# Reading the interface of a minibinder for a zeta toxin domain

The target, a bacterial zeta toxin domain-containing protein: MEQKKIVMIAGPNGAGKTTFAREFLPNEAHCLTFINADLIAAGLSPFAPERAAVKAGRLMVQAMKEAVSHGESFAFETTLSGIAYARAIPEWQAQGYRVKLVFLELPNAEIAIARVAERVRQGGHDVPELTIRRRFAAGLNNFHFFYKTLVDSWLHFDSSGDEITLIDWSENER

The starting design, a 70-residue minibinder: MSEEELYREAFEALRRGDRERLREVMKEYFKLPGGREVFLFLLLDGVNPWAPDEEERKLVLKIAEEIKRE

In silico complex, binder last:
Amino acid sequence: MEQKKIVMIAGPNGAGKTTFAREFLPNEAHCLTFINADLIAAGLSPFAPERAAVKAGRLMVQAMKEAVSHGESFAFETTLSGIAYARAIPEWQAQGYRVKLVFLELPNAEIAIARVAERVRQGGHDVPELTIRRRFAAGLNNFHFFYKTLVDSWLHFDSSGDEITLIDWSENER
Amino acid sequence: MSEEELYREAFEALRRGDRERLREVMKEYFKLPGGREVFLFLLLDGVNPWAPDEEERKLVLKIAEEIKRE
Repeated sequence: MEQKKIVMIAGPNGAGKTTFAREFLPNEAHCLTFINADLIAAGLSPFAPERAAVKAGRLMVQAMKEAVSHGESFAFETTLSGIAYARAIPEWQAQGYRVKLVFLELPNAEIAIARVAERVRQGGHDVPELTIRRRFAAGLNNFHFFYKTLVDSWLHFDSSGDEITLIDWSENER
Repeated sequence: MSEEELYREAFEALRRGDRERLREVMKEYFKLPGGREVFLFLLLDGVNPWAPDEEERKLVLKIAEEIKRE
């Protein structure tokens, strides 16, 4: 029986996190539970997702707590633009979880903005440009200077090209 | 007030500098099941549609700690 794990699929808006997760989680991480607050908000309020942001946040917290209470593995999507997981990661580790961070990097916010615009043209989820820029900068900084040392392992990918390519990885000693 | 209305009022009070109202609304939100945890998750995760800046986050966190010590 594999050790229970929590997989963080991270990166700026437009990095292809959901697409990457569809292949990675079942096939490489052996994890079928995936929690995404932006998709929850869009499902509840498809024409104005920001109106459901508070409820989506509550549902995400509840889903994560439910999984932890049952000792279940799960994954979630984040831009890493906040520090909400700084306290959670050590608490999850203390409960026997291995925490793995996957970061999909884009070269700059302009590429992220362009990819979100194309996604919207194809019927996908929209994100305001100012929000994309803010999350891009914060997430990259938080990955390099904050989260890399907290998690049990991390994978760093370049998602700028047609194929997602591995830049670097590490296993942190625990 | 609903959870969303409480959250919105908290940030409206913050933006107008009304710290007493902000504290009152935060106390009310924290009475909701898991309210403190959800409020701080929204504040710290960056999905918040009101997009508080760093100084606003620091003030709200300070008030949250003061409420906890009561």

The site includes a target helix carrying nonpolar Val54, Gly57, Met60 and Val61 beside positively charged Arg58 and Lys65, along with a neighbouring patch at Ile83, Ala84 and Tyr85. The binder lays helix 3 across both, and the following loop reaches target Arg135. All structures and binding effects here are computed, not measured.

Every replacement is in the binder. Each trial modifies the current lead, the best design so far, beginning with the starting design.

## Trial 1: Tyr7Ile and Val38Tyr

Q: Is the Tyr7Ile, Val38Tyr variant predicted to bind worse than the current lead?

A: Yes, far worse. In helix 1, Ile7 only grazes target Val54, where tyrosine packed. In helix 3, Tyr38 keeps valine's contacts with target Arg58 and Val61 and adds Val54 and Gly57. But the binder shifts, and its Phe41 leaves target Met60 and Val61, so the new ring may act as a wedge.

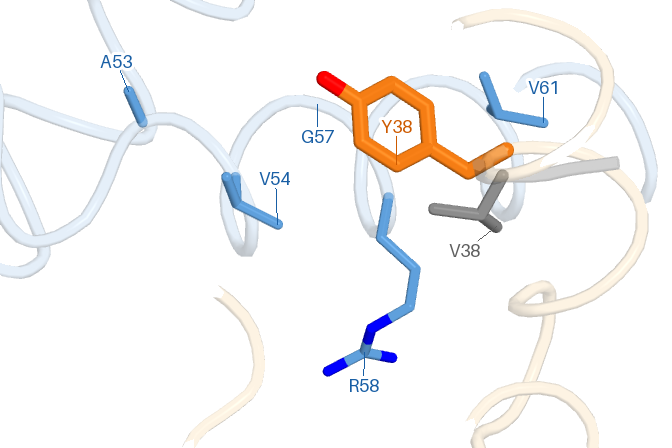
Val38Tyr beside target Val54, Gly57, Arg58 and Val61, with the old side chain gray, the new one orange and target residues blue. In every panel, a dashed line is a polar contact in that particular model; the text follows the consensus of the predictions, so the two can differ.

## Trial 2: Tyr7Asn and Leu32Phe

Q: Could Tyr7Asn with Leu32Phe cost the binder some of its grip?

A: Yes, the predicted grip loosens greatly. Asn7 still meets target Val54, and loop residue 32 still only brushes target Arg58. Binder Glu3, however, stops packing against both, hinting that Tyr7 helps seat helix 1.

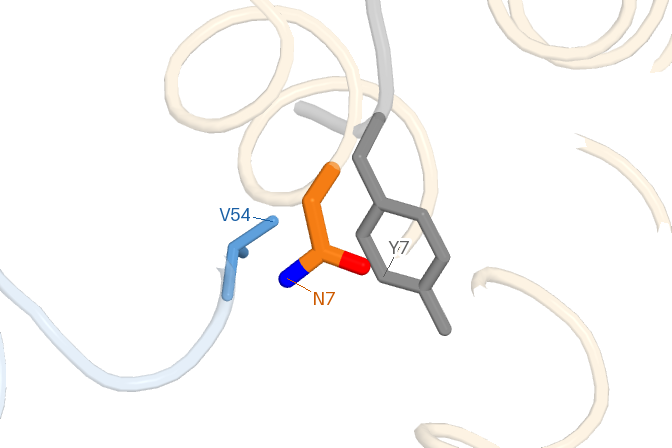
Tyr7Asn beside target Val54.

## Trial 3: Glu4Arg and Leu42Phe

Q: Any binding penalty from Glu4Arg and Leu42Phe?

A: Yes, a large predicted penalty. Glu4 in helix 1 only skims the target, whereas Leu42 in helix 3 rests against target Val54 and Gly57. The variant cannot be placed reliably, so crowding by the ring is only a guess.

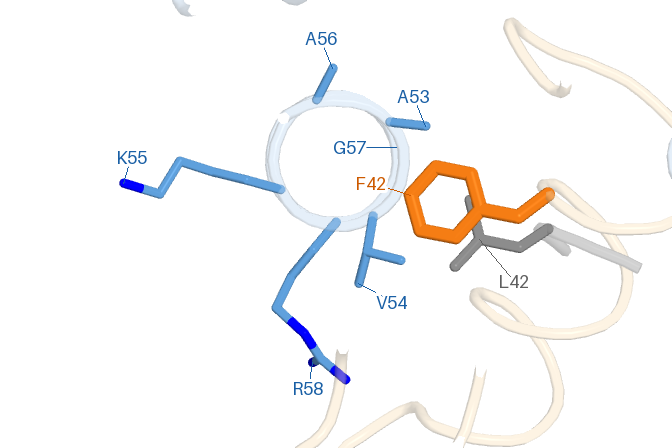
Leu42Phe beside target Ala53 through Arg58.

## Trial 4: Tyr29Asn and Phe41Ile

Q: Do Tyr29Asn and Phe41Ile favour or disfavour binding?

A: They strongly disfavour predicted binding. Tyr29 in helix 2 lies at the interface's edge, while Phe41 in helix 3 spans target Gly57, Met60, Val61, Ala84 and Tyr85. No dependable pose emerges to show which replacement does the harm.

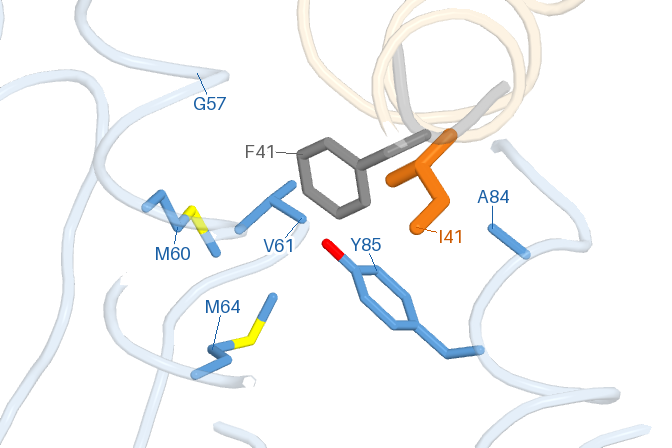
Phe41Ile among target Gly57, Met60, Val61 and Tyr85.

## Trial 5: Leu42Tyr and Asp45Gly

Q: Is the Leu42Tyr, Asp45Gly variant expected to bind worse than the current lead?

A: Yes, much worse, and its placement is uncertain. Tyrosine adds bulk where leucine meets target Val54 and Gly57. Glycine removes the loop side chain that hydrogen-bonds to target Tyr85, and may also make that loop floppier.

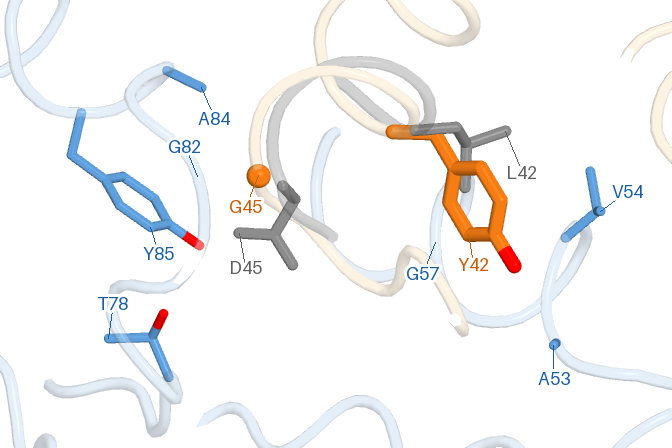
Leu42Tyr and Asp45Gly near target Val54, Gly57, Ala84 and Tyr85.

## Trial 6: Glu37Asp and Gly46Gln

Q: Could Glu37Asp with Gly46Gln loosen the binder's hold?

A: No, the modelled hold is about the same. In helix 3, the shorter Asp37 keeps the salt bridge to target Lys65 but loses Val61. In the loop, Gln46 retains the backbone hydrogen bond to target Arg135 and adds packing against Ser81. Gain and loss may cancel, and neither replacement is kept.

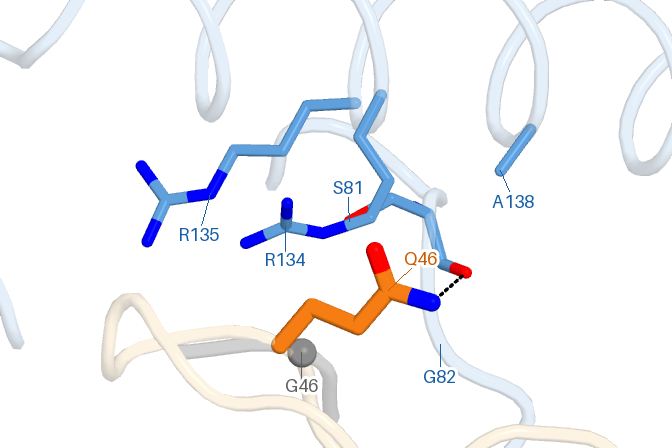
Gly46Gln near target Ser81 and Arg135.

## Trial 7: Leu44Tyr and Asp45Asn

Q: Do Leu44Tyr and Asp45Asn carry a binding penalty?

A: Yes, a penalty is predicted. Leu44, in helix 3, holds target Ile83 and Ala84 through packing and backbone hydrogen bonds; Tyr44 lies against Gly82 instead. Neutral Asn45 loses target Ala84 and Tyr85 and finds no lasting partner. Binder Val47 picks up target Asp38 and Ala53, apparently too little compensation.

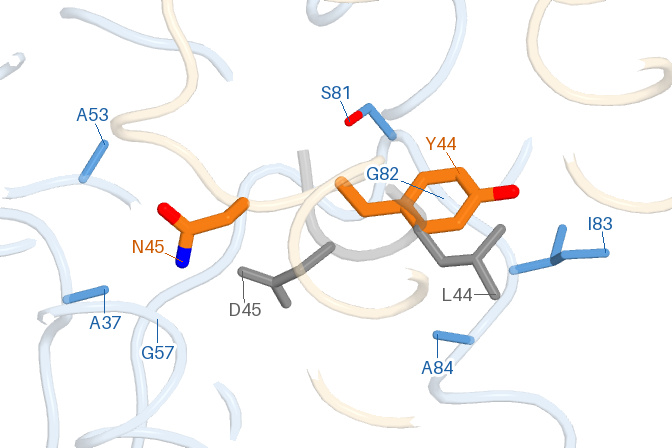
Leu44Tyr and Asp45Asn near target Gly82, Ile83 and Ala84, with the old binder laid onto the new pose.

## Trial 8: Glu37Trp and Asp45Val

Q: Which way do Glu37Trp and Asp45Val move binding?

A: They heavily disfavour it in the prediction, leaving no trustworthy pose. Neither newcomer is acidic, so the salt bridge to target Lys65 and the side-chain hydrogen bond to target Tyr85 lose their binder partners, a plausible cost.

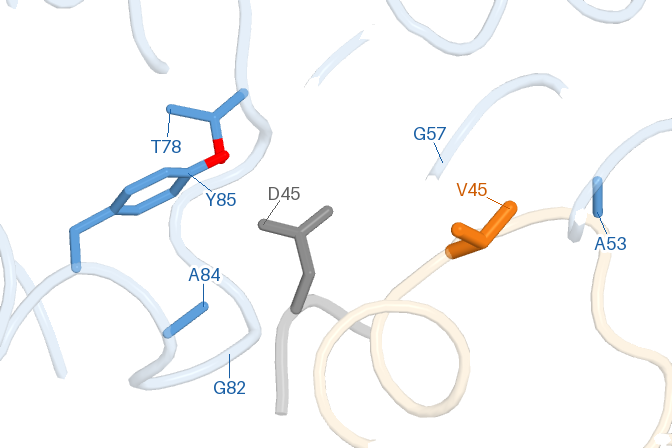
Asp45Val near target Ala84 and Tyr85, with the variant laid onto the earlier pose.

## Trial 9: Leu32Tyr and Leu44Lys

Q: Does the Leu32Tyr, Leu44Lys variant trail the current lead in predicted binding?

A: Yes, by a wide margin. Residue 32 remains marginal beside target Arg58. Lys44 still touches target Ala84 but gives up Ile83 and the backbone hydrogen bonds to both, suggesting that charge suits this nonpolar patch poorly. New hydrogen bonds from binder Asp45 to target Thr78 and Thr79 do not rescue it.

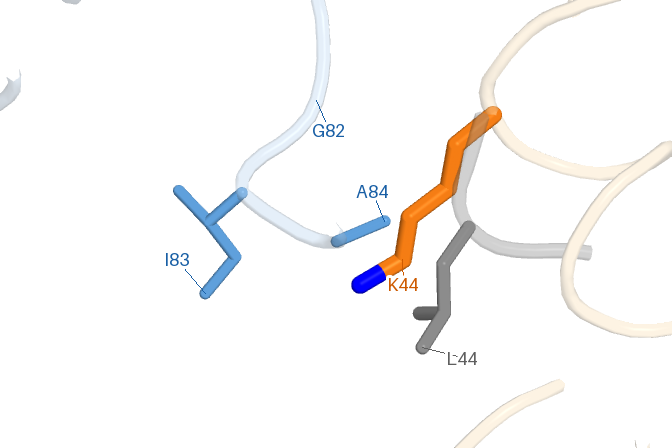
Leu44Lys beside target Gly82, Ile83 and Ala84.

## Trial 10: Phe41Trp and Leu42Met

Q: Could Phe41Trp with Leu42Met cost some grip?

A: Yes, the computed grip loosens. Trp41 keeps target Val61 and Tyr85 and reaches Met64, but loses Gly57, Met60 and Ala84. Met42 keeps target Gly57 and loses Val54. Longer side chains seem to fit less snugly here.

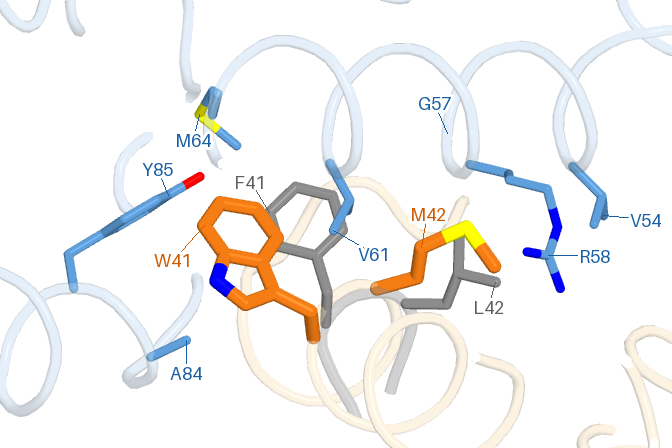
Phe41Trp and Leu42Met near target Gly57, Val61, Met64 and Tyr85.

## Trial 11: Val38Ala and Phe41Asp

Q: Any binding penalty from Val38Ala and Phe41Asp?

A: Yes, a predicted penalty. Ala38 keeps target Arg58 but no longer reaches Val61. Asp41 trades most of the ring's packing for a salt bridge to target Lys65. The binder shifts and its Pro33 loses a backbone hydrogen bond to target Arg58. Lost nonpolar contact probably outweighs the new charge pair.

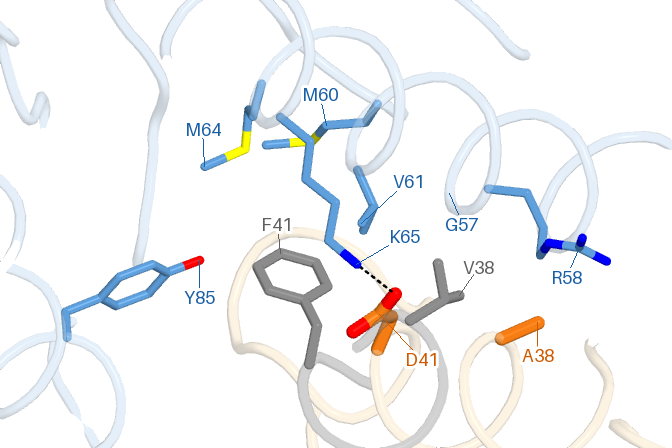
Phe41Asp and Val38Ala near target Arg58, Val61 and Lys65.

## Trial 12: Tyr29Asp and Gly35Ala

Q: Do Tyr29Asp and Gly35Ala help or hinder binding?

A: They severely hinder predicted binding, and no convincing pose appears. Tyr29 grazes target Val54 and Arg58, and Gly35 in helix 3 grazes Arg58. Such faint contacts do not explain the loss.

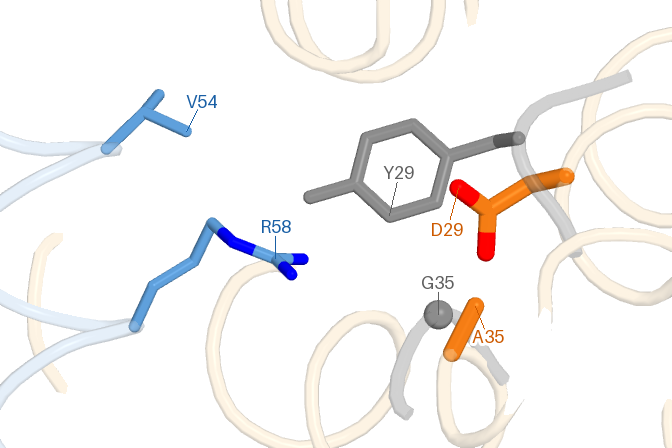
Tyr29Asp and Gly35Ala near target Val54 and Arg58.

## Trial 13: Arg36Tyr and Lys68Glu

Q: Is the Arg36Tyr, Lys68Glu variant predicted to bind worse than the current lead?

A: No, better, and it becomes the current lead. Neither original residue has a steady target partner. Now Tyr36 in helix 3 lies against target Arg87, and Glu68 in helix 4 forms a salt bridge with it. Exchanging positive charges for a ring and an acid plausibly suits that arginine.

The binder also shifts. Its Phe41 leaves target Val61 and Tyr85 and gains Ala37, its Leu44 engages target Ser81 and Gly82, and its Asp45 hydrogen-bonds to target Thr78 and Thr79.

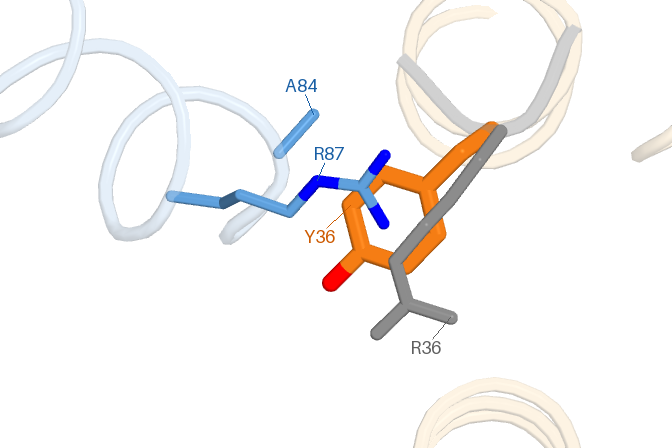
Arg36Tyr near target Ala84 and Arg87, with the old binder laid onto the new pose.

## Trial 14: Leu42Gln and Asp45Asn

Q: Could Leu42Gln with Asp45Asn weaken the grip?

A: Yes, the predicted grip weakens sharply, with no reliable pose. Glutamine puts a polar amide where leucine meets target Val54, and asparagine removes the charge facing target Thr78 and Thr79. Either could be responsible.

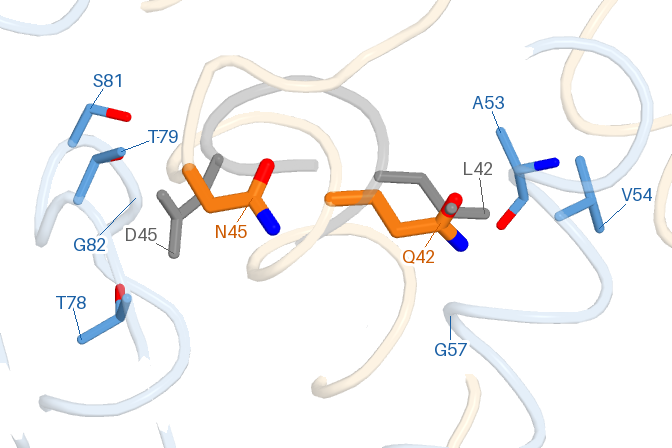
Asp45Asn and Leu42Gln near target Val54, Thr78 and Thr79, with the variant laid onto the earlier pose.

## Trial 15: Glu3Asp and Gly35His

Q: Is there a binding penalty for Glu3Asp and Gly35His?

A: Yes, a steep one is predicted. Glu3 rests on target Val54 and forms a salt bridge with Arg58, which Gly35 just brushes. Aspartate might fall short, or histidine might crowd the arginine, but the pose is too uncertain to tell.

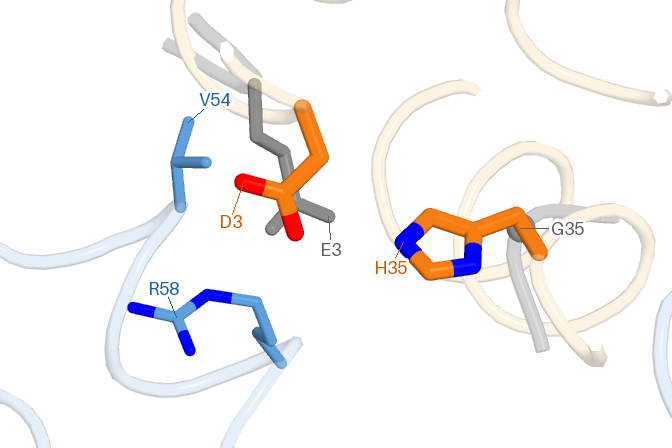
Glu3Asp and Gly35His near target Val54 and Arg58.

## Trial 16: Phe41Tyr and Pro49Asp

Q: Do Phe41Tyr and Pro49Asp favour or disfavour binding?

A: They disfavour modelled binding. Tyr41 keeps target Ala37, Gly57 and Met60. In the loop, Asp49 keeps target Pro128 and a backbone hydrogen bond to Thr131 but loses Glu50. Repulsion from that glutamate, or a hydroxyl in nonpolar surroundings, could account for the drop.

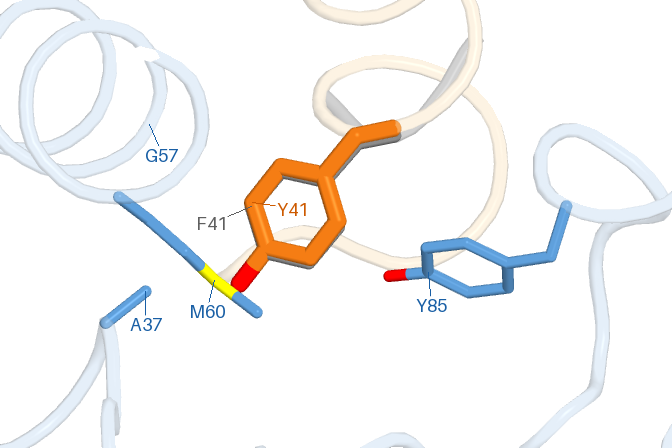
Phe41Tyr among target Ala37, Gly57, Met60 and Tyr85.

## Trial 17: Leu44Phe and Lys62Glu

Q: Is the Leu44Phe, Lys62Glu variant expected to bind worse than the current lead?

A: No, far better, and both replacements carry forward. Phe44 keeps the backbone hydrogen bond to target Ser81 and now covers Ser81 as well as Gly82; a flat ring may lie well on this loop. The backbone of binder Trp50 also bonds to target Arg135. Residue 62, in helix 4, has no lasting target contact either way, though its charge reversal may still contribute.

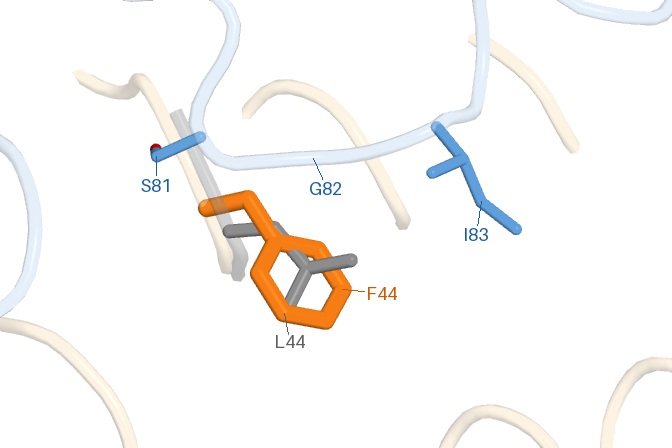
Leu44Phe beside target Ser81, Gly82 and Ile83.

## Trial 18: Phe41Leu and Leu42Val

Q: Could Phe41Leu with Leu42Val cost the binder some grip?

A: No, the predicted grip tightens, and both are kept. Leu41 retains target Met60 and exchanges Ala37 and Gly57 for Tyr85. Val42 touches target Ala53 as well as Val54. The backbones of binder Phe44 and Asp45 now bond to target Arg135, while binder Trp50 lets go. Smaller side chains may let helix 3 settle closer.

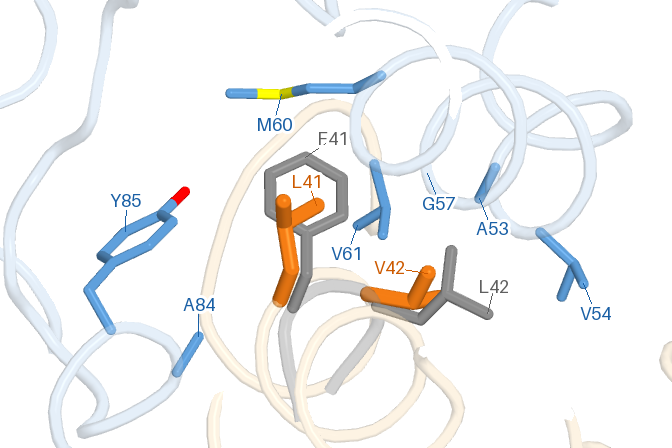
Phe41Leu and Leu42Val near target Ala53, Val54, Met60 and Tyr85.

## What this target wants

The best design combines Arg36Tyr, Phe41Leu, Leu42Val, Leu44Phe, Lys62Glu and Lys68Glu. It is predicted to bind far better than the start, with a confidently modelled interface.

Its sequence: MSEEELYREAFEALRRGDRERLREVMKEYFKLPGGYEVFLLVLFDGVNPWAPDEEERKLVLEIAEEIERE

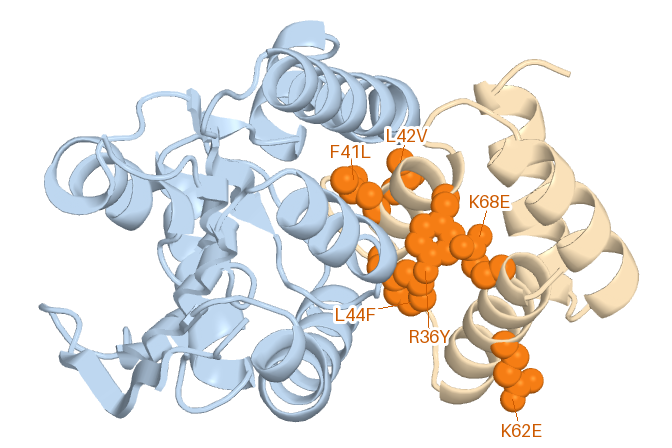
The final complex, with the target pale blue, the binder pale orange and side chains that differ from the start as orange spheres.

Replacements always come in pairs, so individual preferences are inferences. The predictions favour modest nonpolar side chains on binder helix 3: Val38, Leu41 and Val42 against the target helix from Ala53 to Val61. They also favour a nonpolar ring at binder position 44, over target Ser81 and Gly82.

Around this core, they favour binder Asp45 bonding to target Thr78 and Thr79, binder Glu3 pairing with target Arg58, and binder Tyr36, Glu37 and Glu68 gathering around target Arg87. The binder loop adds packing through its Val47 and Pro49, plus backbone hydrogen bonds to target Thr131, Arg134 and Arg135.

The predictions disfavour pairs that remove the acid at binder position 45, put aromatic rings at 38 or 42, introduce charge at 41, 44 or 49, or replace Tyr7, Tyr29 or Gly35.